# Tuning a minibinder for 3-hydroxyanthranilate 3,4-dioxygenase-like protein

The target is a 3-hydroxyanthranilate 3,4-dioxygenase-like protein from jawed vertebrates.

Target sequence: ELLKETPFPLNSTTVMEPFSFQGWLSDHRGEIKQKKSLSMFGDNFETEVIAYGPGTTEKSKKNSDIWIWQLEGTSTVTMDGKTLTLSAGDSLLVRAQSMYCWKRAEECVALCIAQDPKRKQPYT

Starting binder: SEEEEQIREISNFLKGFIDRLLRYADKIKDEEKKREYQEELRELKEVLRNEDISQERLSEVQEQFFQLLVMIGRQMEIEEAEEAQ

This is the structural model for those sequences.
């Protein structure tokens, strides 16, 4: 078995098939739950796409906007004293420098997408 | 209305994100894929210029944008792995 050596079929001469996000999610669902989160890409892509399972992100503040997209189950985001419930299909834009807490219920699968996560200064 | 403001806010966020992703895609070495992805991104940005975009249409654009984001990210990882060889 050579699958663990190449997470993508990088050495294949076959025409590559279109990427299936649902396939990726199915293949990694156990890992996402076990590790609480799993980044879809390595450190070289300037955008982070992280899949989150059940758990809590404690009081946090980011230097870039983040886009939370609830895929399965539910979660709650608390910002500025207000609590918002996300159900499957919902998304939420958390602006840079907003303080938030994010609690994800059992069976939650959600994405957190940050377009410039390594930014050192807030957007102006 | 609040709903109209949220739609406008998300639409503006996506337009800015598309601009950034277009610049990331400039780094793609596969010229055919670069051209394809950037063309699709520009098409989505044009849809988002509709100031009266509906929530339903915005949701469709969000899904299409996510697919492009993932395809571009995957292509960059493939090319970086090839470069490291």

All structures and outcomes here are computed predictions, and none has been measured.

## Around the target's Thr47 and Phe41

Q: Binder Phe17, in helix 1, packs against target Thr47, Ile113 and Gln115. Is Phe17Leu predicted to impair binding?

A: Yes, so the starting binder remains the working design. Leucine reaches target Trp67 but loses Ile113, and the pose shifts. The aromatic ring probably fills this site better.

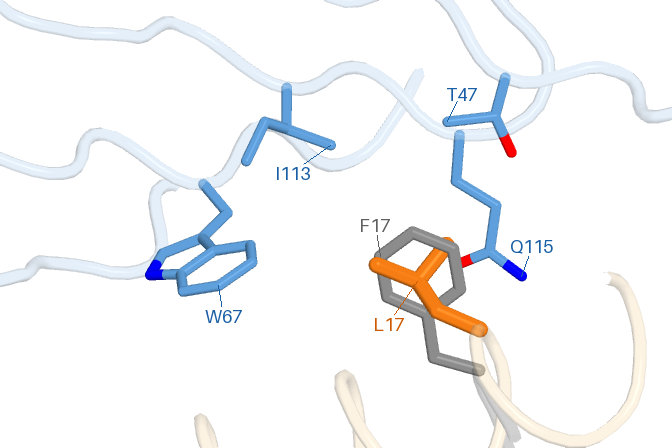
Phe17Leu by target Thr47, Trp67, Ile113 and Gln115, with the old side chain gray, the new one orange and target residues blue. In every panel, a dashed line is a polar contact in that particular model; the text follows the consensus of the predictions, so the two can differ.

Q: In helix 3, binder Glu77 touches target Phe41 and hydrogen-bonds to the Gly42 backbone. Is Glu77Thr a stronger binder in the model?

A: No, it is predicted to bind about as well and is not kept. Threonine rests on target Asn44 instead, suggesting that glutamate's contacts are dispensable.

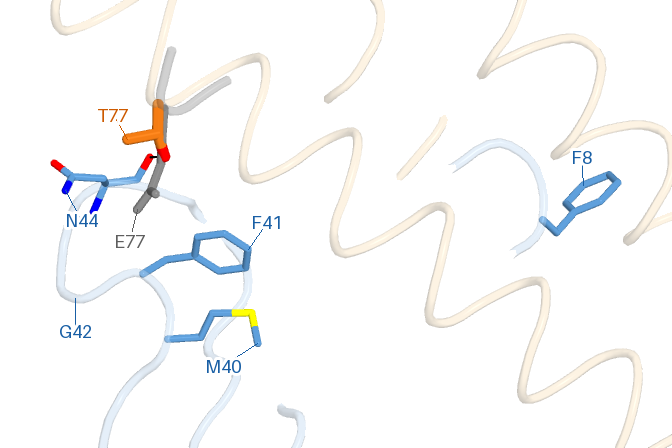
Glu77Thr near target Phe41, Gly42 and Asn44.

Q: Binder Leu21 only grazes target Phe45. Does Leu21Phe tend to improve or spoil predicted binding?

A: It seems to do neither, and leucine stays. The ring meets target Phe45, Glu46 and Thr47, but binder Glu80 loses target Asn44, perhaps offsetting the gain.

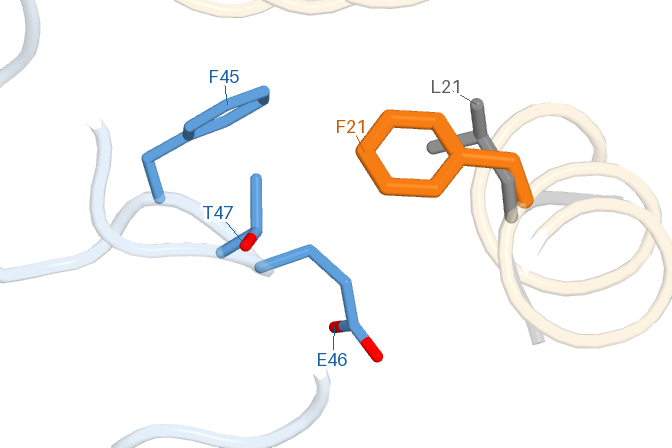
Leu21Phe beside target Phe45, Glu46 and Thr47.

Q: Binder Leu69, in helix 3, lies against target Phe45 and Thr47. Is Leu69Phe expected to bind worse than the working design?

A: No, predicted binding improves, and this becomes the working design. Phenylalanine keeps both contacts and adds target Phe41 and Val49, probably filling a greasy hollow more completely.

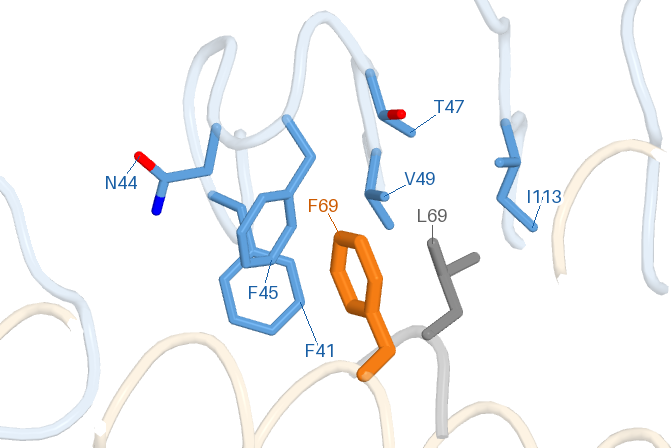
Leu69Phe among target Phe41, Phe45, Thr47 and Val49.

## Helix 1 and its partners on helix 3

Q: Binder Ile10 now nestles against target Trp67, Ser91, Leu92 and Leu93. Does Ile10Thr impair modelled binding?

A: Yes, severely, and it is dropped. Threonine just brushes target Ser91. It is likely too small and polar for this largely hydrophobic patch.

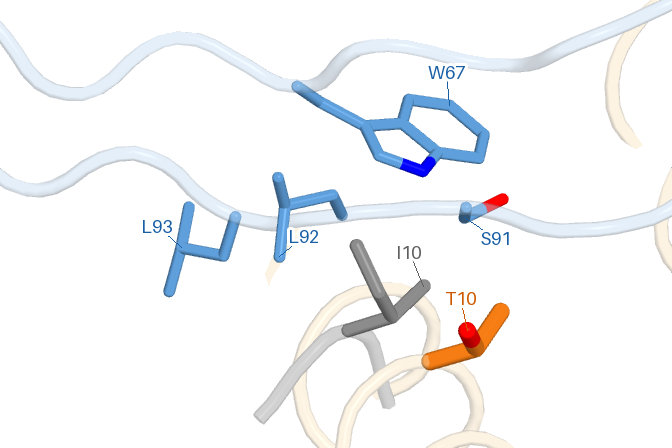
Ile10Thr by target Trp67, Ser91, Leu92 and Leu93.

Q: Binder Glu9 skims target Leu93 and Arg95, Asp26 has no steady target contact, and Ile78 touches target Met16. Is Glu9Met/Asp26Pro/Ile78Phe predicted to bind more strongly?

A: Yes, and all three mutations join the working design. Met9 packs against target Leu93 and Arg95, Pro26 makes no lasting contact, and Phe78 grazes target Met16. Elsewhere, binder Glu2 gains a salt bridge to target Lys82. The added packing may help, but no single mutation can take the credit.

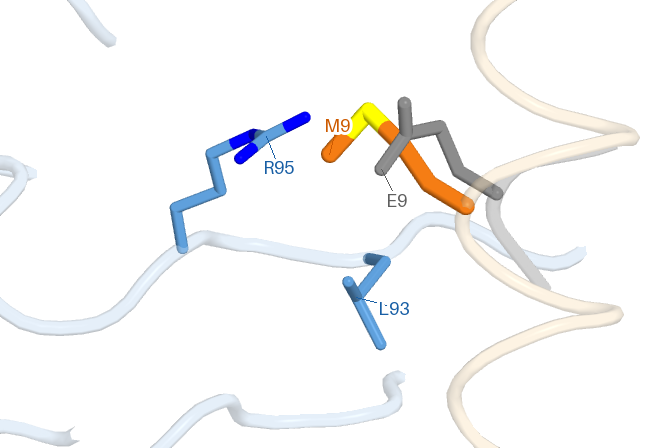
Glu9Met beside target Leu93 and Arg95.

Q: Binder Leu14 rests on target Trp67, while Leu21 and Ile72 touch target Phe45. Would Leu14Glu/Leu21Pro/Ile72Met improve or spoil predicted binding?

A: It spoils it badly and is discarded. Glu14 hardly reaches the tryptophan, the other two lose the phenylalanine, and the pose moves. A charge beside an aromatic ring and a proline within a helix are both plausible causes.

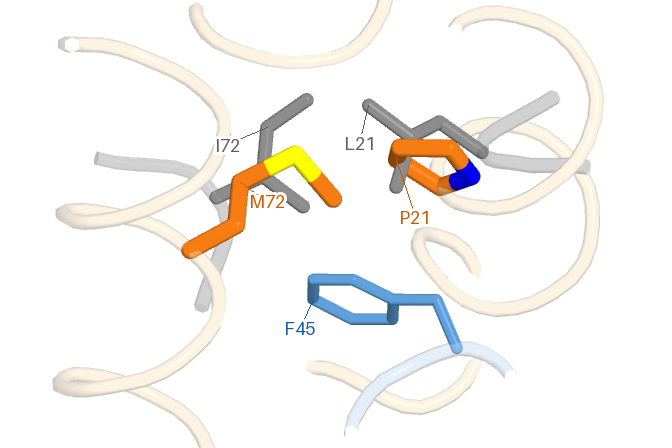
Leu21Pro and Ile72Met near target Phe45.

Q: Binder Phe17 still covers target Thr47, Ile113 and Gln115. Is Phe17Asn worse than the working design in the model?

A: Yes, predicted binding is far worse, so phenylalanine stays. Asparagine makes only glancing contact with target Thr47 and Gln115. Together with the leucine result, this suggests the site needs both bulk and hydrophobicity.

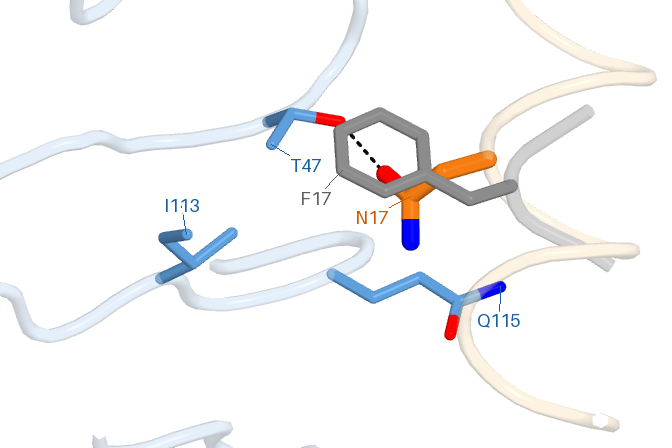
Phe17Asn by target Thr47, Ile113 and Gln115.

## The target's Phe19 loop and the surrounding face

Q: Binder Arg74 touches target Leu3, Met16 and Phe19 and hydrogen-bonds to the Glu17 backbone. Is Arg74Asn expected to impair binding?

A: No, predicted binding is left intact, though the mutation is not adopted. Asparagine retains only target Phe19, so arginine's longer reach apparently adds little.

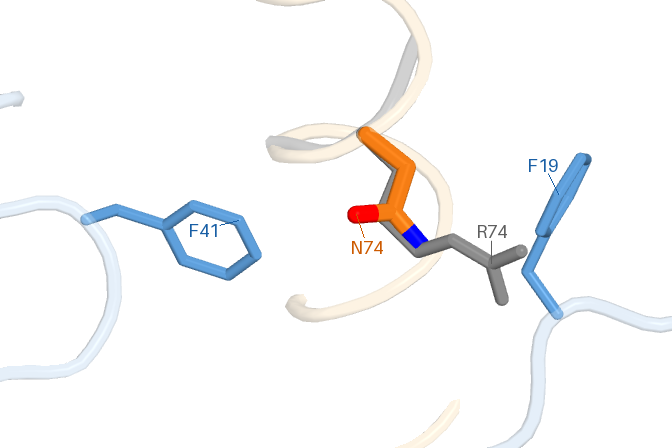
Arg74Asn near target Phe19 and Phe41, with the old binder laid onto the new pose.

Q: Binder Phe66 sits among target Phe21, Met40, Val49, Trp69, Leu111 and Ile113. Binder Val70 touches target Phe19 and Phe41, and Gln85 has no steady partner. Is Phe66Trp/Val70Ala/Gln85Lys a stronger binder in the model?

A: No, it is predicted to be much weaker and is set aside. Trp66 gains target Phe41 and Thr47 but loses Met40, Trp69 and Leu111. Ala70 keeps valine's partners, and Lys85 finds none. Tryptophan may fit the pocket poorly, though alanine's smaller size could also matter.

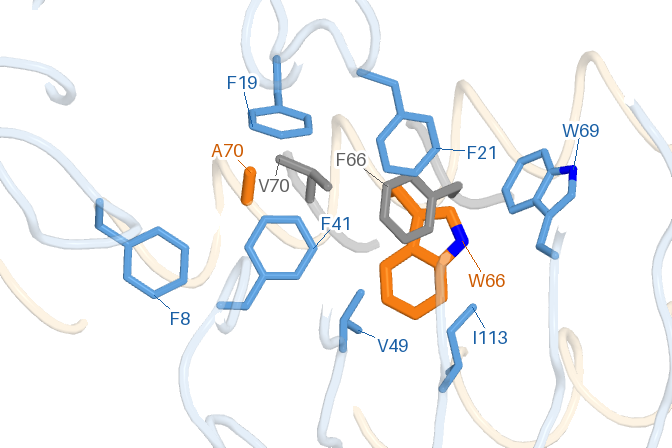
Phe66Trp and Val70Ala among target Phe19, Phe21, Phe41, Val49, Trp69 and Ile113.

Q: Binder Glu2 forms a salt bridge with target Lys82, Arg20 forms them with target Glu46 and Asp116, and Glu77 hydrogen-bonds to target Asn44. Does Glu2Gly/Arg20His/Glu77Asp help or hurt predicted binding?

A: It hurts greatly, and the working design stands. Asp77 keeps its hydrogen bond and His20 still touches target Phe45 and Gln115, but all these salt bridges vanish. Lost charge pairing is a likely cause, though the mutations are not tested separately.

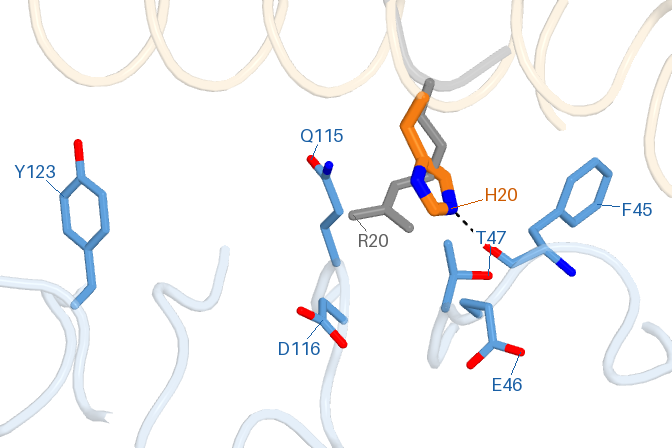
Arg20His by target Phe45, Glu46, Gln115 and Asp116.

Q: Binder Leu14 contacts target Trp67, Met71 lies on target Pro18 and Phe19, and Phe78 brushes target Met16. Is Leu14Trp/Met71Lys/Phe78Leu expected to bind worse than the working design?

A: Yes, far worse, and it is not kept. Trp14 still meets the target's tryptophan, but Lys71 and Leu78 hold no steady contacts, and the pose shifts. Crowding at 14 or lost hydrophobic cover on the loop could be responsible.

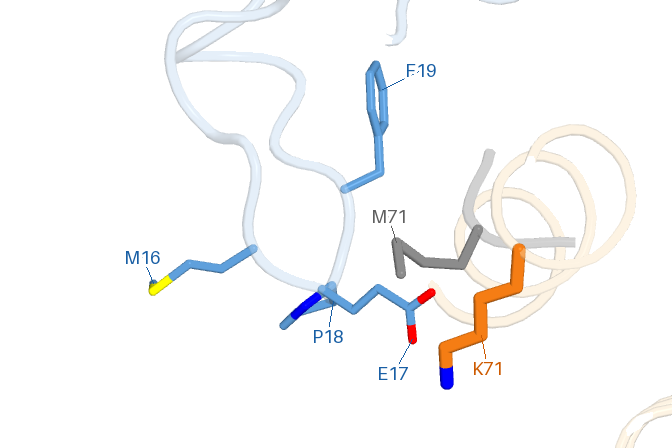
Met71Lys beside target Met16, Glu17, Pro18 and Phe19.

## The target's Phe45 and the rim of the site

Q: Binder Leu14 touches target Trp67, Leu21 touches target Phe45, and Phe78 skims target Met16. Does Leu14Phe/Leu21Lys/Phe78Ala impair computed binding?

A: Yes, heavily, so it is dropped. Phe14 stays on the tryptophan, Lys21 only grazes target Thr47, and Ala78 loses contact. Binder Arg20 also leaves target Phe45, so weaker packing around that ring may contribute.

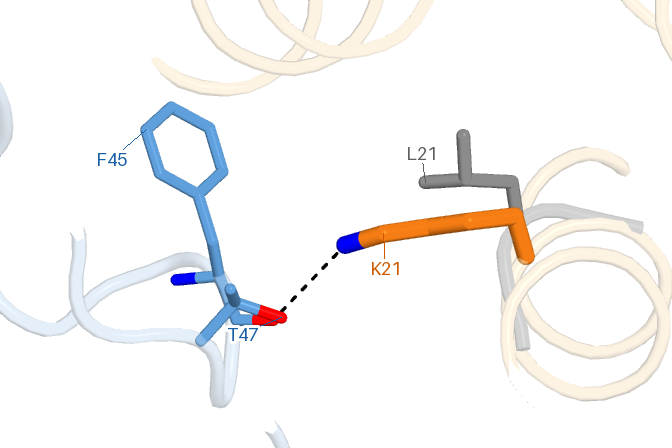
Leu21Lys near target Phe45 and Thr47.

Q: Binder Glu2 pairs with target Lys82, Glu5 has no steady target contact, and Tyr24 leans on target Phe45. Is Glu2Phe/Glu5Ser/Tyr24Ser predicted to be a stronger binder?

A: No, it is predicted to be weaker and is discarded. Phe2 finds target Met79, Leu84 and Leu92, while neither serine engages the target. The new packing apparently fails to repay the lost salt bridge and tyrosine contact.

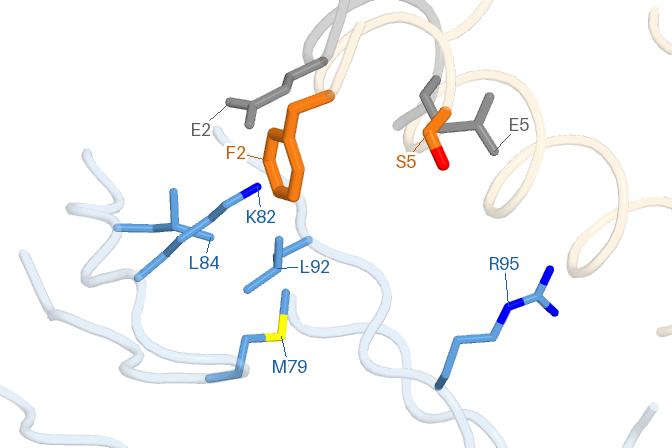
Glu2Phe and Glu5Ser near target Met79, Lys82, Leu84, Leu92 and Arg95.

Q: Binder Ile10 touches target Ser91, Phe69 packs against target Phe41, Phe45 and Val49, and Glu77 bonds to target Asn44. Will Ile10Thr/Phe69Met/Glu77Pro improve or spoil predicted binding?

A: It spoils it drastically and is not kept. The model cannot place this binder reliably, so there are no new contacts to interpret. Ile10Thr is already costly alone, and proline may disrupt helix 3.

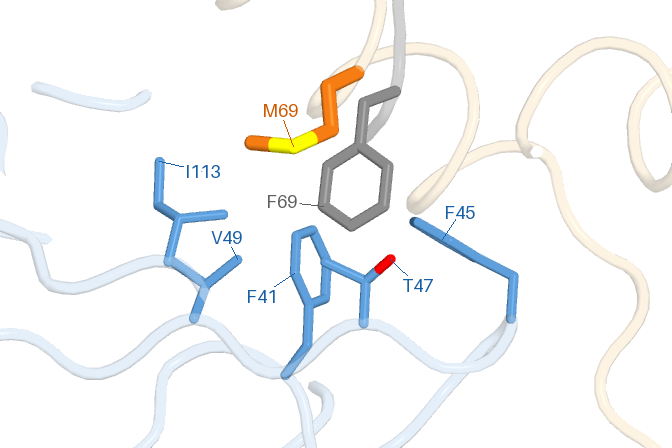
Phe69Met with target Phe41, Phe45, Thr47, Val49 and Ile113.

Q: Binder Glu77 still hydrogen-bonds to target Asn44. Is Glu77Gln worse than the working design in the model?

A: No, predicted binding is about equivalent, and glutamate stays. Glutamine touches target Phe8 instead. As with threonine, the negative charge seems unnecessary here.

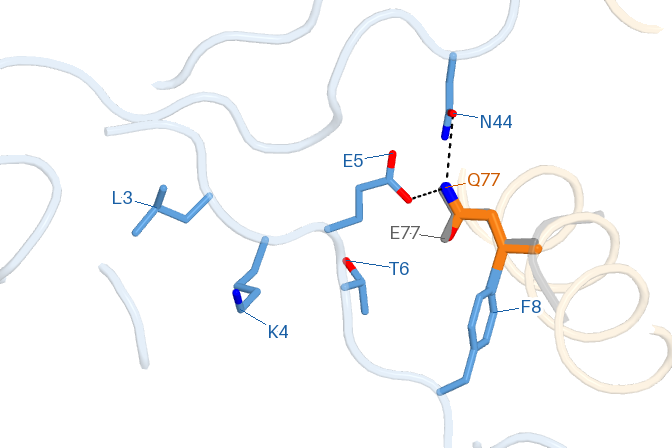
Glu77Gln near target Phe8 and Asn44.

## Along helix 3

Q: Binder Gln67 hydrogen-bonds to the backbone of target Phe19. Is Gln67Ile predicted to impair binding?

A: No, it improves predicted binding and enters the working design. Isoleucine packs against target Phe19, which binder Phe66 now reaches too. Hydrophobic contact with this residue seems worth more than the hydrogen bond.

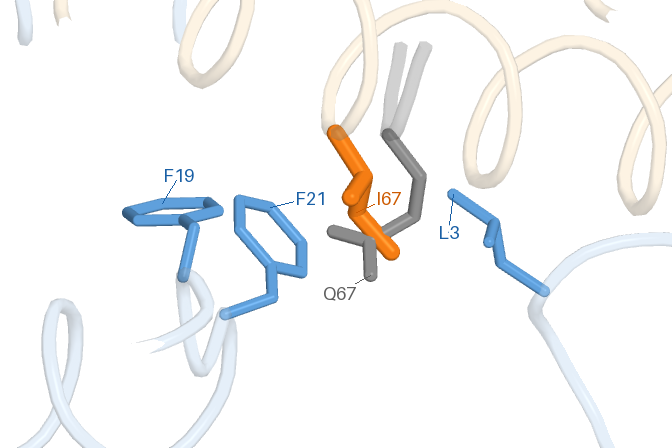
Gln67Ile by target Leu3, Phe19 and Phe21.

Q: Binder Glu60 and Gln64 lack steady target contacts, while Phe69 covers target Phe45, Thr47 and Val49. Is Glu60Gln/Gln64Phe/Phe69His a stronger binder in the model?

A: No, it is predicted to be far weaker and is dropped. Gln60 stays clear of the target, and Phe64 brushes target Met16. His69 touches target Phe41 and Phe45 but loses Thr47 and Val49, and the pose shifts. A polar ring probably suits this hollow poorly, though histidine is not tested alone.

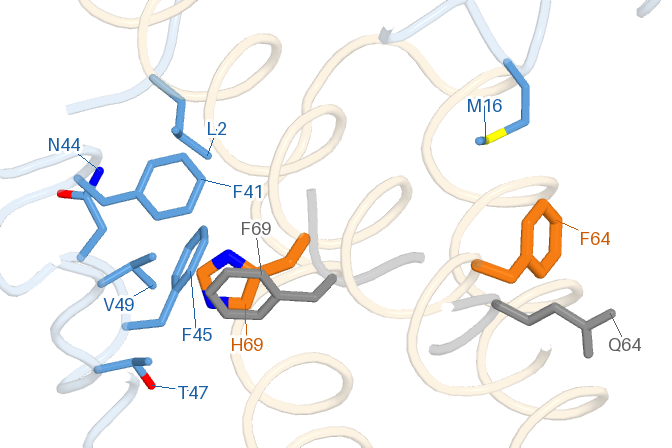
Phe69His and Gln64Phe with target Met16, Phe41, Phe45, Thr47 and Val49.

## What this target wants from a binder

The best design carries Glu9Met/Asp26Pro/Gln67Ile/Leu69Phe/Ile78Phe. It has a confidently modelled interface and is predicted to bind far better than the starting binder.

Final binder: SEEEEQIRMISNFLKGFIDRLLRYAPKIKDEEKKREYQEELRELKEVLRNEDISQERLSEVQEQFFILFVMIGRQMEFEEAEEAQ

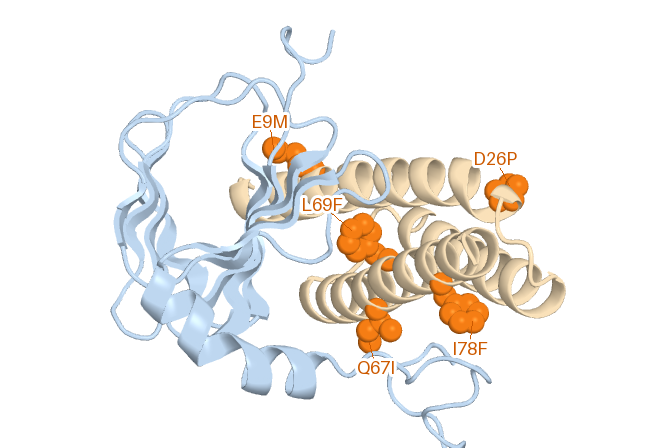
The final complex, with the target pale blue, the binder pale orange and side chains that differ from the start as orange spheres.

The predictions favor a broad hydrophobic face built from helices 1 and 3. Single mutations support phenylalanine at binder position 17, over target Thr47 and Ile113, and at 69, over target Phe45 and Val49. They also support isoleucine at 10, by target Ser91, and at 67, against target Phe19.

Combined mutations give less certain support for keeping binder Phe66 in its pocket, Leu14 on target Trp67, Met71 on target Pro18 and Phe19, and Leu21 and Tyr24 on target Phe45. At the rim, they favor Arg20 facing target Glu46 and Asp116, and Glu2 facing target Lys82. Binder positions 74 and 77 tolerate some polar replacements, and 21 accepts phenylalanine.

The predictions argue against small polar side chains at binder positions 10 and 17. More tentatively, they argue against charges in the hydrophobic face, broken salt bridges at the rim, and proline in the helical stretches that meet the target.